The target was Group-specific protein from Bacilli.

Target sequence: MTLYSVLVANSALQTVDCTGIAEITVRELKKLYPITESTPTQSWHLMDDDARVLHAADESAFENLNIFEWNNPPYDLEFYNEKSFVYGIEGNWGPQFLEDFLSYLKEHIQPEQGAELIRFWAGDYDKKLKSRRITMEDLELHHLESLKNEEYIRVAFV

Starting minibinder: RRRRRTLKHFVAFRFEEDGLTQIKAFFYYEDEDGIEIEEQVVFRVRDVDGFRSYLRDFLYFLRRD

Predicted complex (target, then binder):
């Protein structure tokens, strides 16, 4: 069902979270969504003000770039990757995601790290990946735009 | 015909039941008439470090309504 996008490398990479999902207190949540006389009762209203919750303010939590350390990646990744540092990439590959992803790559990825982007569908073992190489010095937005609809591809950032 | 609901926000918190960590999430959508709807789901997870991943998968399925 899900097309996975995974970033792998021979050394640790920086993570980034542009989603807006944050742990905040119920006190802070009450500032964001003030309880008024006309406010329907919501389940968190009776929680302690110091209780901590995860919150997102809109659907950008699904759309924006998130690169996270993936401690339990899908087993299918083992057919494509032997590198030790594994990160998941999430977002909708829209314009904001692509700008942020380009900035991330230019700022945080060095050629010697052996970083690769791998895109694949879960459940299809033994697929042959298409291969691309992108020289970091030549990296531009259009290289990333071209990947939005790619499946079963390995992109080396060299 | 699929109706597309726009997520306005969500709130989630951890709680303990029978020694197991569980996550209760509340999703707030706006329907066609502009009325905010609350939906809730309980996630039973052994590893709360994966909470964002589970939440993300759940929100993806809700968007497909």
């Amino acid at each position: 069902m899900t097309l996975y996008s995974v970033l792998v490398a021979n050394s640790a990479l920086q993570t980034v979270d542009c989603t807006g999902i944050a742990e905040i207190t119920v006190r802070e949540l009450k500032k964001l969504y003030p309880i008024t006389e006309s406010t329907p009762t919501q389940s968190w209203h009776l929680m302690d003000d110091d209780a901590r919750v995860l919150h997102a303010a809109d659907e950008s939590a699904f759309e924006n770039l998130n690169i996270f350390e993936w401690n339990n990646p899908p087993y299918d990744l083992e057919f494509y990757n032997e590198k030790s540092f594994v990160y998941g990439i999430e977002g909708n590959w829209g314009p904001q995601f692509l700008e942020d992803f380009l900035s991330y790559l230019k700022e945080h990825i060095q050629p010697e790290q052996g970083a690769e982007l791998i895109r694949f569908w879960a459940g299809d073992y033994d697929k042959k990946l298409k291969s691309r190489r992108i020289t970091m010095e030549d990296l531009e937005l259009h290289h990333l735009e071209s990947l939005k609809n790619e499946e079963y591809i390995r992109v080396a950032f060299v | 015909r699929r109706r597309r609901r726009t997520l306005k926000h969500f709130v989630a918190f951890r709680f303990e039941e029978d020694g197991l960590t569980q996550i209760k999430a509340f999703f707030y959508y706006e329907d066609e008439d502009g009325i905010e709807i609350e939906e809730q789901v309980v996630f039973r997870v052994r590893d709360v470090d994966g909470f964002r991943s589970y939440l993300r998968d759940f929100l993806y399925f809700l968007r497909r309504d």

All structures and binding outcomes here came from computation, and none was measured.

Round 1 changed the binder's alanine 12 to lysine, which was likely a setback for binding. Neither version of this first-strand position gave a reliable pose, so contacts could not explain the loss. The starting design remained the baseline.

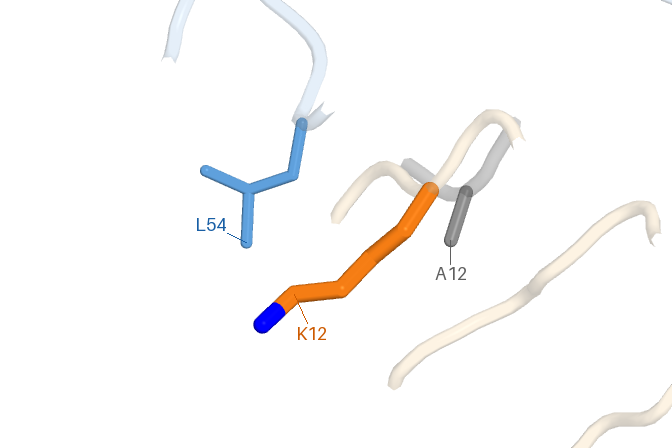
Alanine 12 to lysine beside target Leu54, with the old side chain gray, the new one orange and target residues blue. In every panel, a dashed line is a polar contact in that particular model; the text follows the consensus of the predictions, so the two can differ.

In round 2, arginine 64 to glutamine produced essentially unaltered predicted binding. The baseline had no settled pose, and the glutamine, in a binder loop, made no consistent contact with the target. It was not kept.

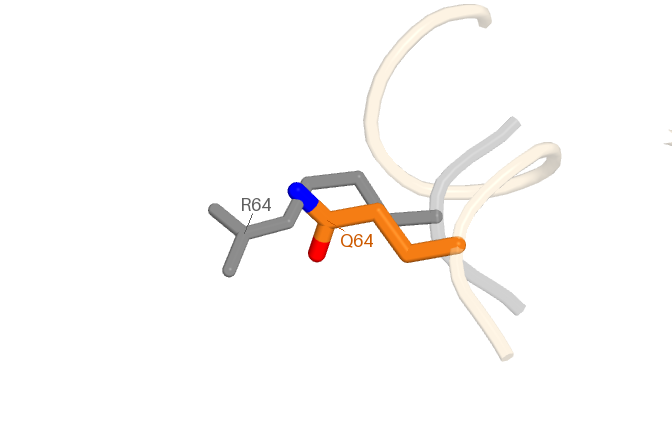
Arginine 64 to glutamine, with the old binder laid onto the new pose and no target residue close enough to draw.

Round 3, histidine 9 to glutamine, left the modelled binder about as sticky as before. The new first-strand side chain rested against target Tyr33, whereas the histidine had no dependable placement. That contact brought no clear gain, and histidine stayed.

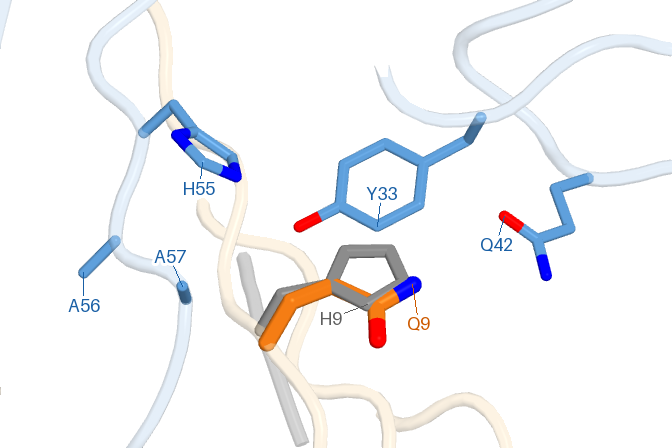
Histidine 9 to glutamine, with target Tyr33, Gln42, His55, Ala56 and Ala57.

Round 4 paired alanine 12 to glutamine with aspartate 47 to glutamine, and was likely a wash. The pose stayed uncertain, and the effects of the strand and loop substitutions could not be separated. Neither was retained.

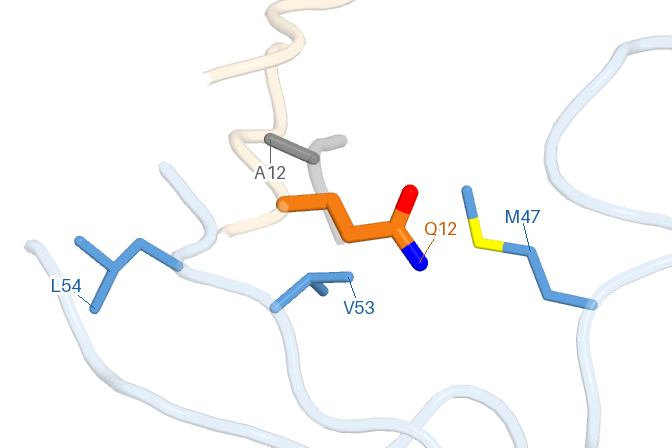
Alanine 12 to glutamine, with target Met47, Val53 and Leu54.

What tyrosine 28 to glycine produced in round 5 was weaker predicted binding. There were no trustworthy contacts to compare, but glycine removes an aromatic surface and tends to destabilize strands, so the binder's second strand may have suffered. Tyrosine stayed.

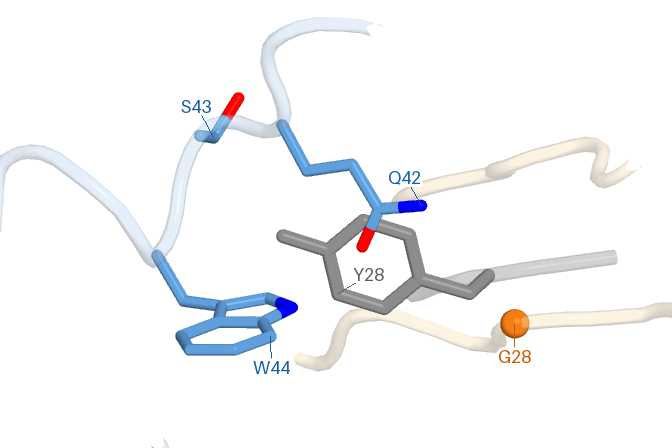
Tyrosine 28 to glycine, with target Gln42, Ser43 and Trp44.

In round 6, phenylalanine 10 to glutamate made the binder less sticky in the model and was dropped. Neither design docked convincingly, though trading a hydrophobic first-strand side chain for a charge could have removed useful packing surface.

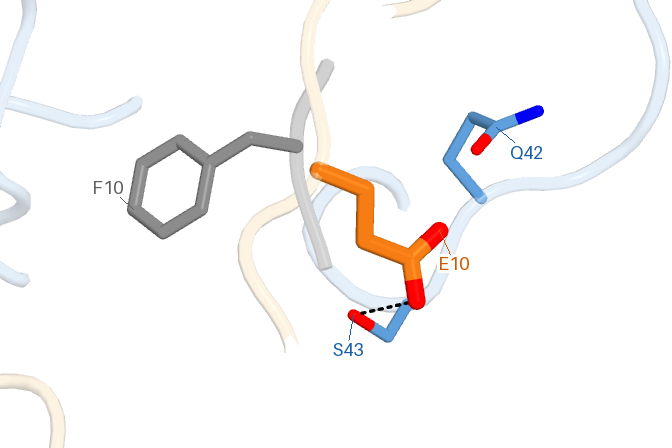
Phenylalanine 10 to glutamate, with target Gln42 and Ser43 and the old binder laid onto the new pose.

Round 7, arginine 52 to tyrosine, likely made little difference. With the pose unresolved both before and after, it revealed little about this position in the binder's helix, and the baseline stood.

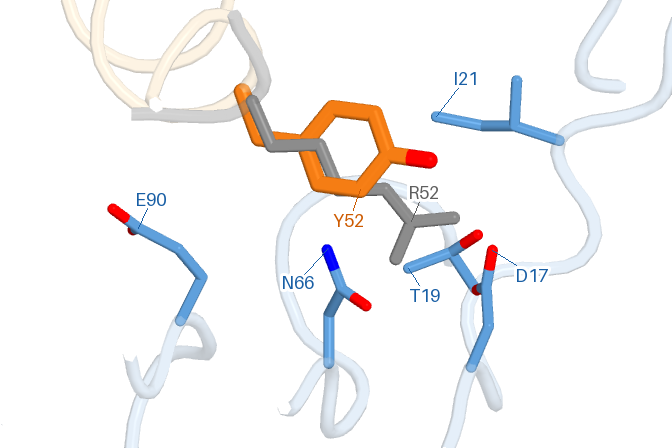
Arginine 52 to tyrosine, with target Asp17, Thr19, Ile21, Asn66 and Glu90 and the old binder laid onto the new pose.

Valine 11 to arginine, in round 8, gave weaker computed binding and was discarded. Again no pose was firm enough to interpret. Valine's branched, nonpolar side chain suits a strand, and a long charged one may have fitted less well.

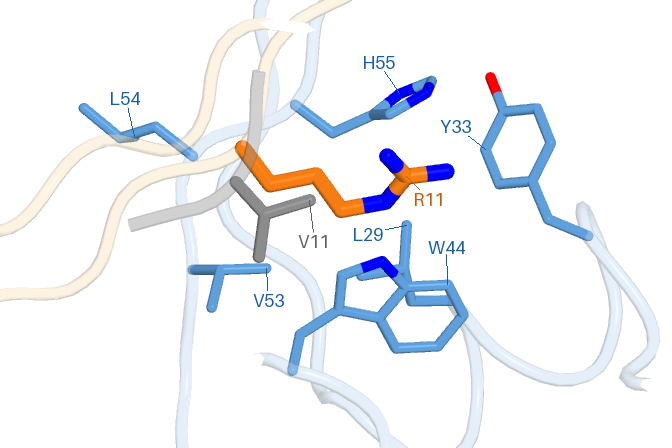
Valine 11 to arginine, with target Leu29, Tyr33, Trp44, Val53, Leu54 and His55.

In round 9, phenylalanine 13 to glutamine rendered the binder stickier in the prediction. Where the phenylalanine version had no convincing pose, the glutamine lay against target Met47. A slimmer, more polar side chain may have let the first strand settle, although that contact hardly explained the whole gain. This became the baseline.

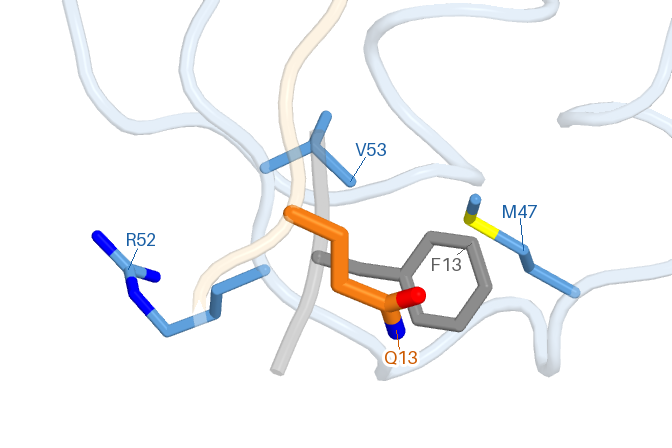
Phenylalanine 13 to glutamine, with target Met47, Arg52 and Val53.

Round 10 changed phenylalanine 10 to methionine, a likely improvement. The phenylalanine had packed against target Leu54, His55, Ala56 and Phe62. Methionine kept the Ala56 and Phe62 packing and the backbone hydrogen bond to Ala56, while binder Leu7 gained a backbone hydrogen bond to target Glu59. A flexible but still hydrophobic side chain perhaps let the strand seat better. Methionine was carried forward.

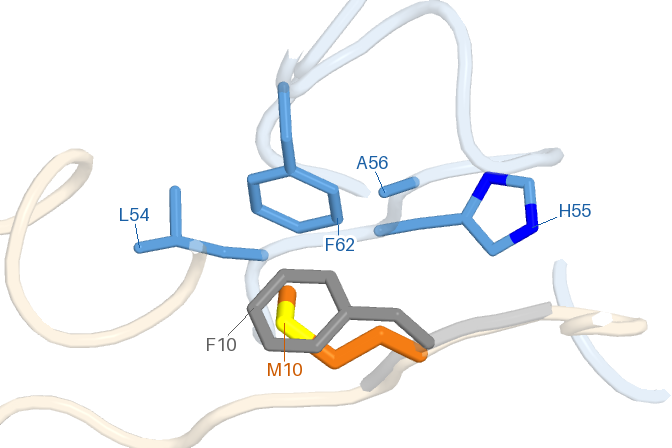
Phenylalanine 10 to methionine, with target Leu54, His55, Ala56 and Phe62.

Round 11 combined arginine 56 to phenylalanine with leucine 59 to tyrosine, and the result was tighter predicted binding. Both original helix residues had leaned on target Phe62, and both replacements did too. Binder Phe56 also reached target Gly91, while binder Tyr59 packed against target Glu59 and hydrogen bonded to it and to Glu63.

Nearby, binder Phe27 took up contact with target Phe62 as binder Leu55 lost it. Binder Arg52 gained a hydrogen bond to target Thr19, and binder Arg63 moved its salt bridge from target Glu59 to Glu63. Aromatic rings plausibly suited this patch, with the tyrosine hydroxyl serving its acidic rim, but neither substitution could be credited alone. Both joined the baseline.

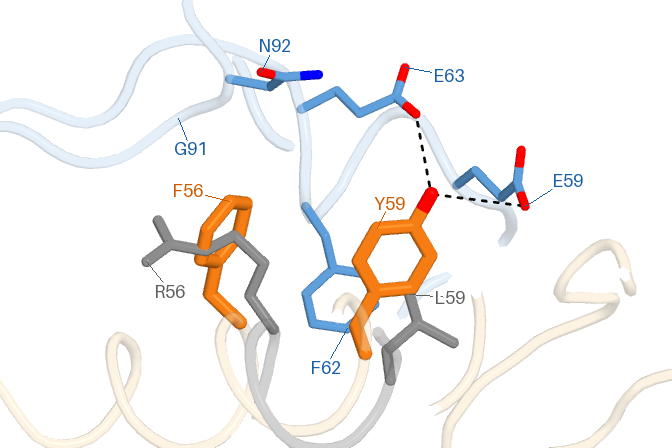
Arginine 56 to phenylalanine and leucine 59 to tyrosine, with target Glu59, Phe62, Glu63, Gly91 and Asn92.

In round 12, glutamine 40 to arginine left the modelled binder no more or less sticky. The third-strand glutamine had only grazed target Ser43, and arginine found no lasting partner, suggesting a peripheral position. Binder Tyr60 gained a hydrogen bond to target Asn92, but the substitution was not adopted.

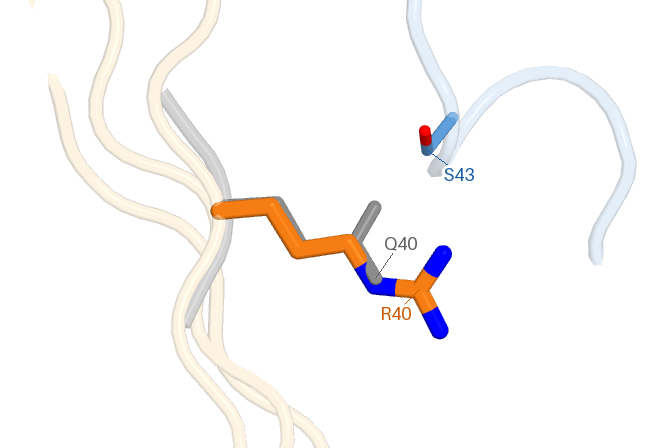
Glutamine 40 to arginine, with target Ser43.

Round 13 brought aspartate 49 to phenylalanine together with arginine 63 to glutamate, and likely set binding back. Binder Asp49 had packed against target Phe68 and Trp70 and hydrogen bonded to Asn71, whereas phenylalanine merely rested on Asn71. At the helix's other end, the salt bridge to target Glu63 gave way to a negative charge near target Glu59.

Hydrogen bonds from binder Leu7, Asp47 and Tyr59 to target Glu59, Trp70 and Glu63, respectively, also vanished. Charge repulsion and lost polar contacts were both plausible causes, and both substitutions were dropped.

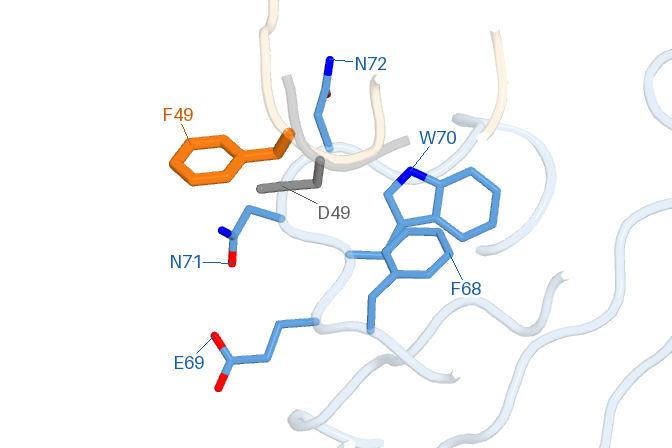
Aspartate 49 to phenylalanine, with target Phe68, Glu69, Trp70, Asn71 and Asn72.

What lysine 8 to asparagine produced in round 14 was about the same computed binding. Either first-strand side chain only brushed target Ala57 and Asp58, so the charge seemed to contribute little. Lysine remained.

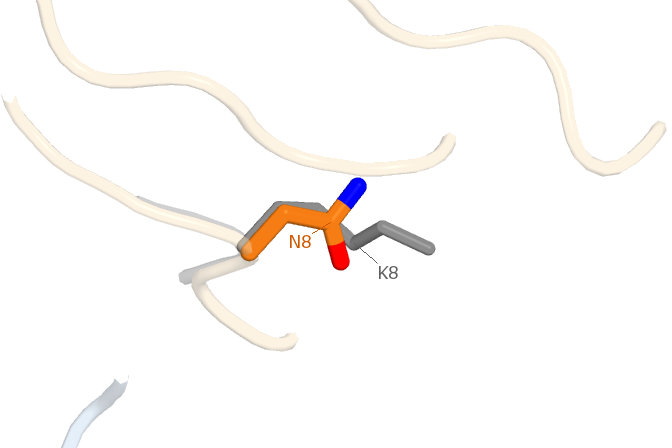
Lysine 8 to asparagine, with no target residue close enough to draw.

Round 15, arginine 52 to isoleucine, made the binder stickier in the model. The arginine had formed a salt bridge with target Asp17, hydrogen bonded to Thr19 and packed against Ile21. Isoleucine sat against target Phe68 instead. Binder Asp49 lost its Phe68 packing and a hydrogen bond to Asn71, and binder Asp47 exchanged a hydrogen bond to target Trp70 for contact with Asn72.

Compact hydrophobic packing was apparently worth more than those polar contacts, which compete with water. Tyrosine had made no difference here, but it was bulkier and was tried before the pose settled. Isoleucine entered the baseline.

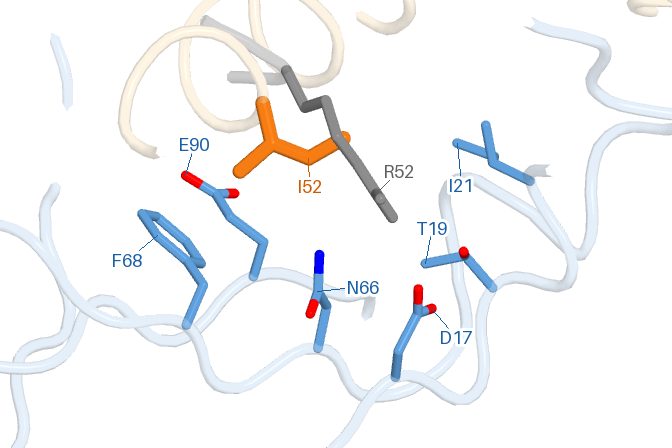
Arginine 52 to isoleucine, with target Asp17, Thr19, Ile21, Asn66, Phe68 and Glu90.

Arginine 14 to tyrosine, in round 16, was likely a step backward. It traded the first strand's salt bridge with target Glu23 for packing against Leu54. Binder Asp47 and Tyr60 gained hydrogen bonds to target Trp70 and the Gly91 backbone, respectively, but these seemingly did not repay the lost charge pair. Arginine stayed.

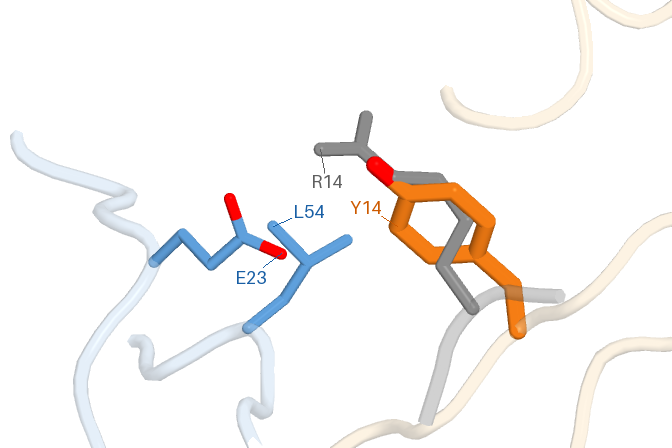
Arginine 14 to tyrosine, with target Glu23 and Leu54.

In round 17, methionine 10 to glutamine produced far weaker predicted binding. In this baseline, methionine touched target Leu54, Ala56 and Phe62. Glutamine kept the backbone hydrogen bond to Ala56 but packed only against Phe62. Binder Ile52 also lost target Phe68, and binder Ser53 lost its hydrogen bond to target Glu90. Together with the glutamate result, this suggested that the site tolerated polar groups poorly. Methionine was retained.

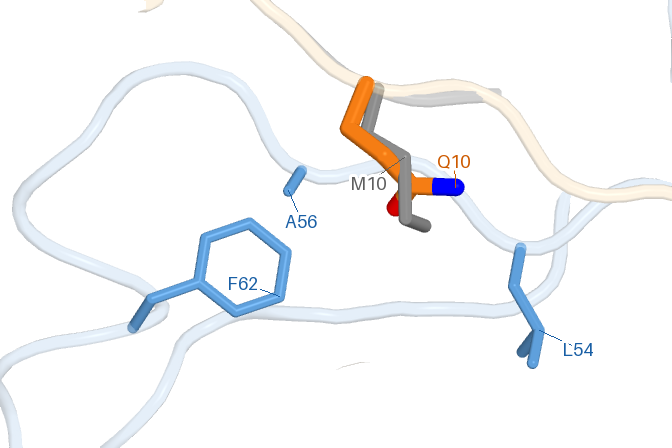
Methionine 10 to glutamine, with target Leu54, Ala56 and Phe62.

Round 18, serine 53 to proline, left the modelled binder less sticky and was not kept. Serine had packed against target Trp70 and hydrogen bonded to Glu90, while proline touched Phe68. Binder Ile52 shifted from target Phe68 to Ile21, and binder Leu55 regained target Phe62, but binder Asp47 lost target Asn72 and binder Tyr59 lost its bond to target Glu63. Proline lacks both a hydroxyl and a backbone amide hydrogen, so it probably disturbed the helix as well as the local contact.

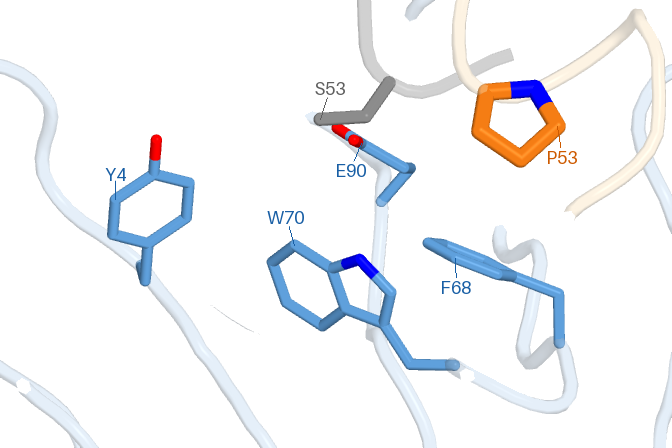
Serine 53 to proline, with target Tyr4, Phe68, Trp70 and Glu90.

The best design was the round 15 baseline, carrying Met10, Gln13, Ile52, Phe56 and Tyr59. Its predicted binding was far better than the start's, with a confidently modelled interface.

Final sequence: RRRRRTLKHMVAQRFEEDGLTQIKAFFYYEDEDGIEIEEQVVFRVRDVDGFISYLFDFYYFLRRD

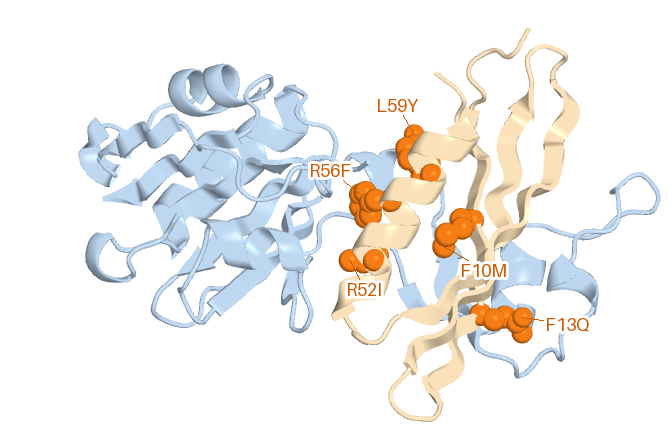
The final complex, with the target pale blue, the binder pale orange and side chains that differ from the start as orange spheres.

The predictions favored a binder strand pairing with the target's backbone, through position 10 to Ala56 and position 12 to Leu54. Along that strand, they favored a flexible hydrophobe at 10 against target Leu54, Ala56 and Phe62, valine at 11 against Leu29, Trp44 and Val53, glutamine at 13 beside Met47, and arginine at 14 for Glu23. On the next strand, binder Tyr28 covered target Gln42 and Trp44.

On the helix, the models favored a compact hydrophobe at 52 against target Phe68, a small hydrogen-bonding residue at 53 for Glu90, and aromatics at 56 and 59, tested only together, around Phe62. The binder's Tyr59 hydroxyl and Arg63 complemented the acidic patch of target Glu59 and Glu63.

The predictions disfavored polar side chains at binder position 10, positive charges at 11 or 12, glycine at 28, proline at 53, loss of Arg14, and the combination of phenylalanine at 49 with an acid at 63.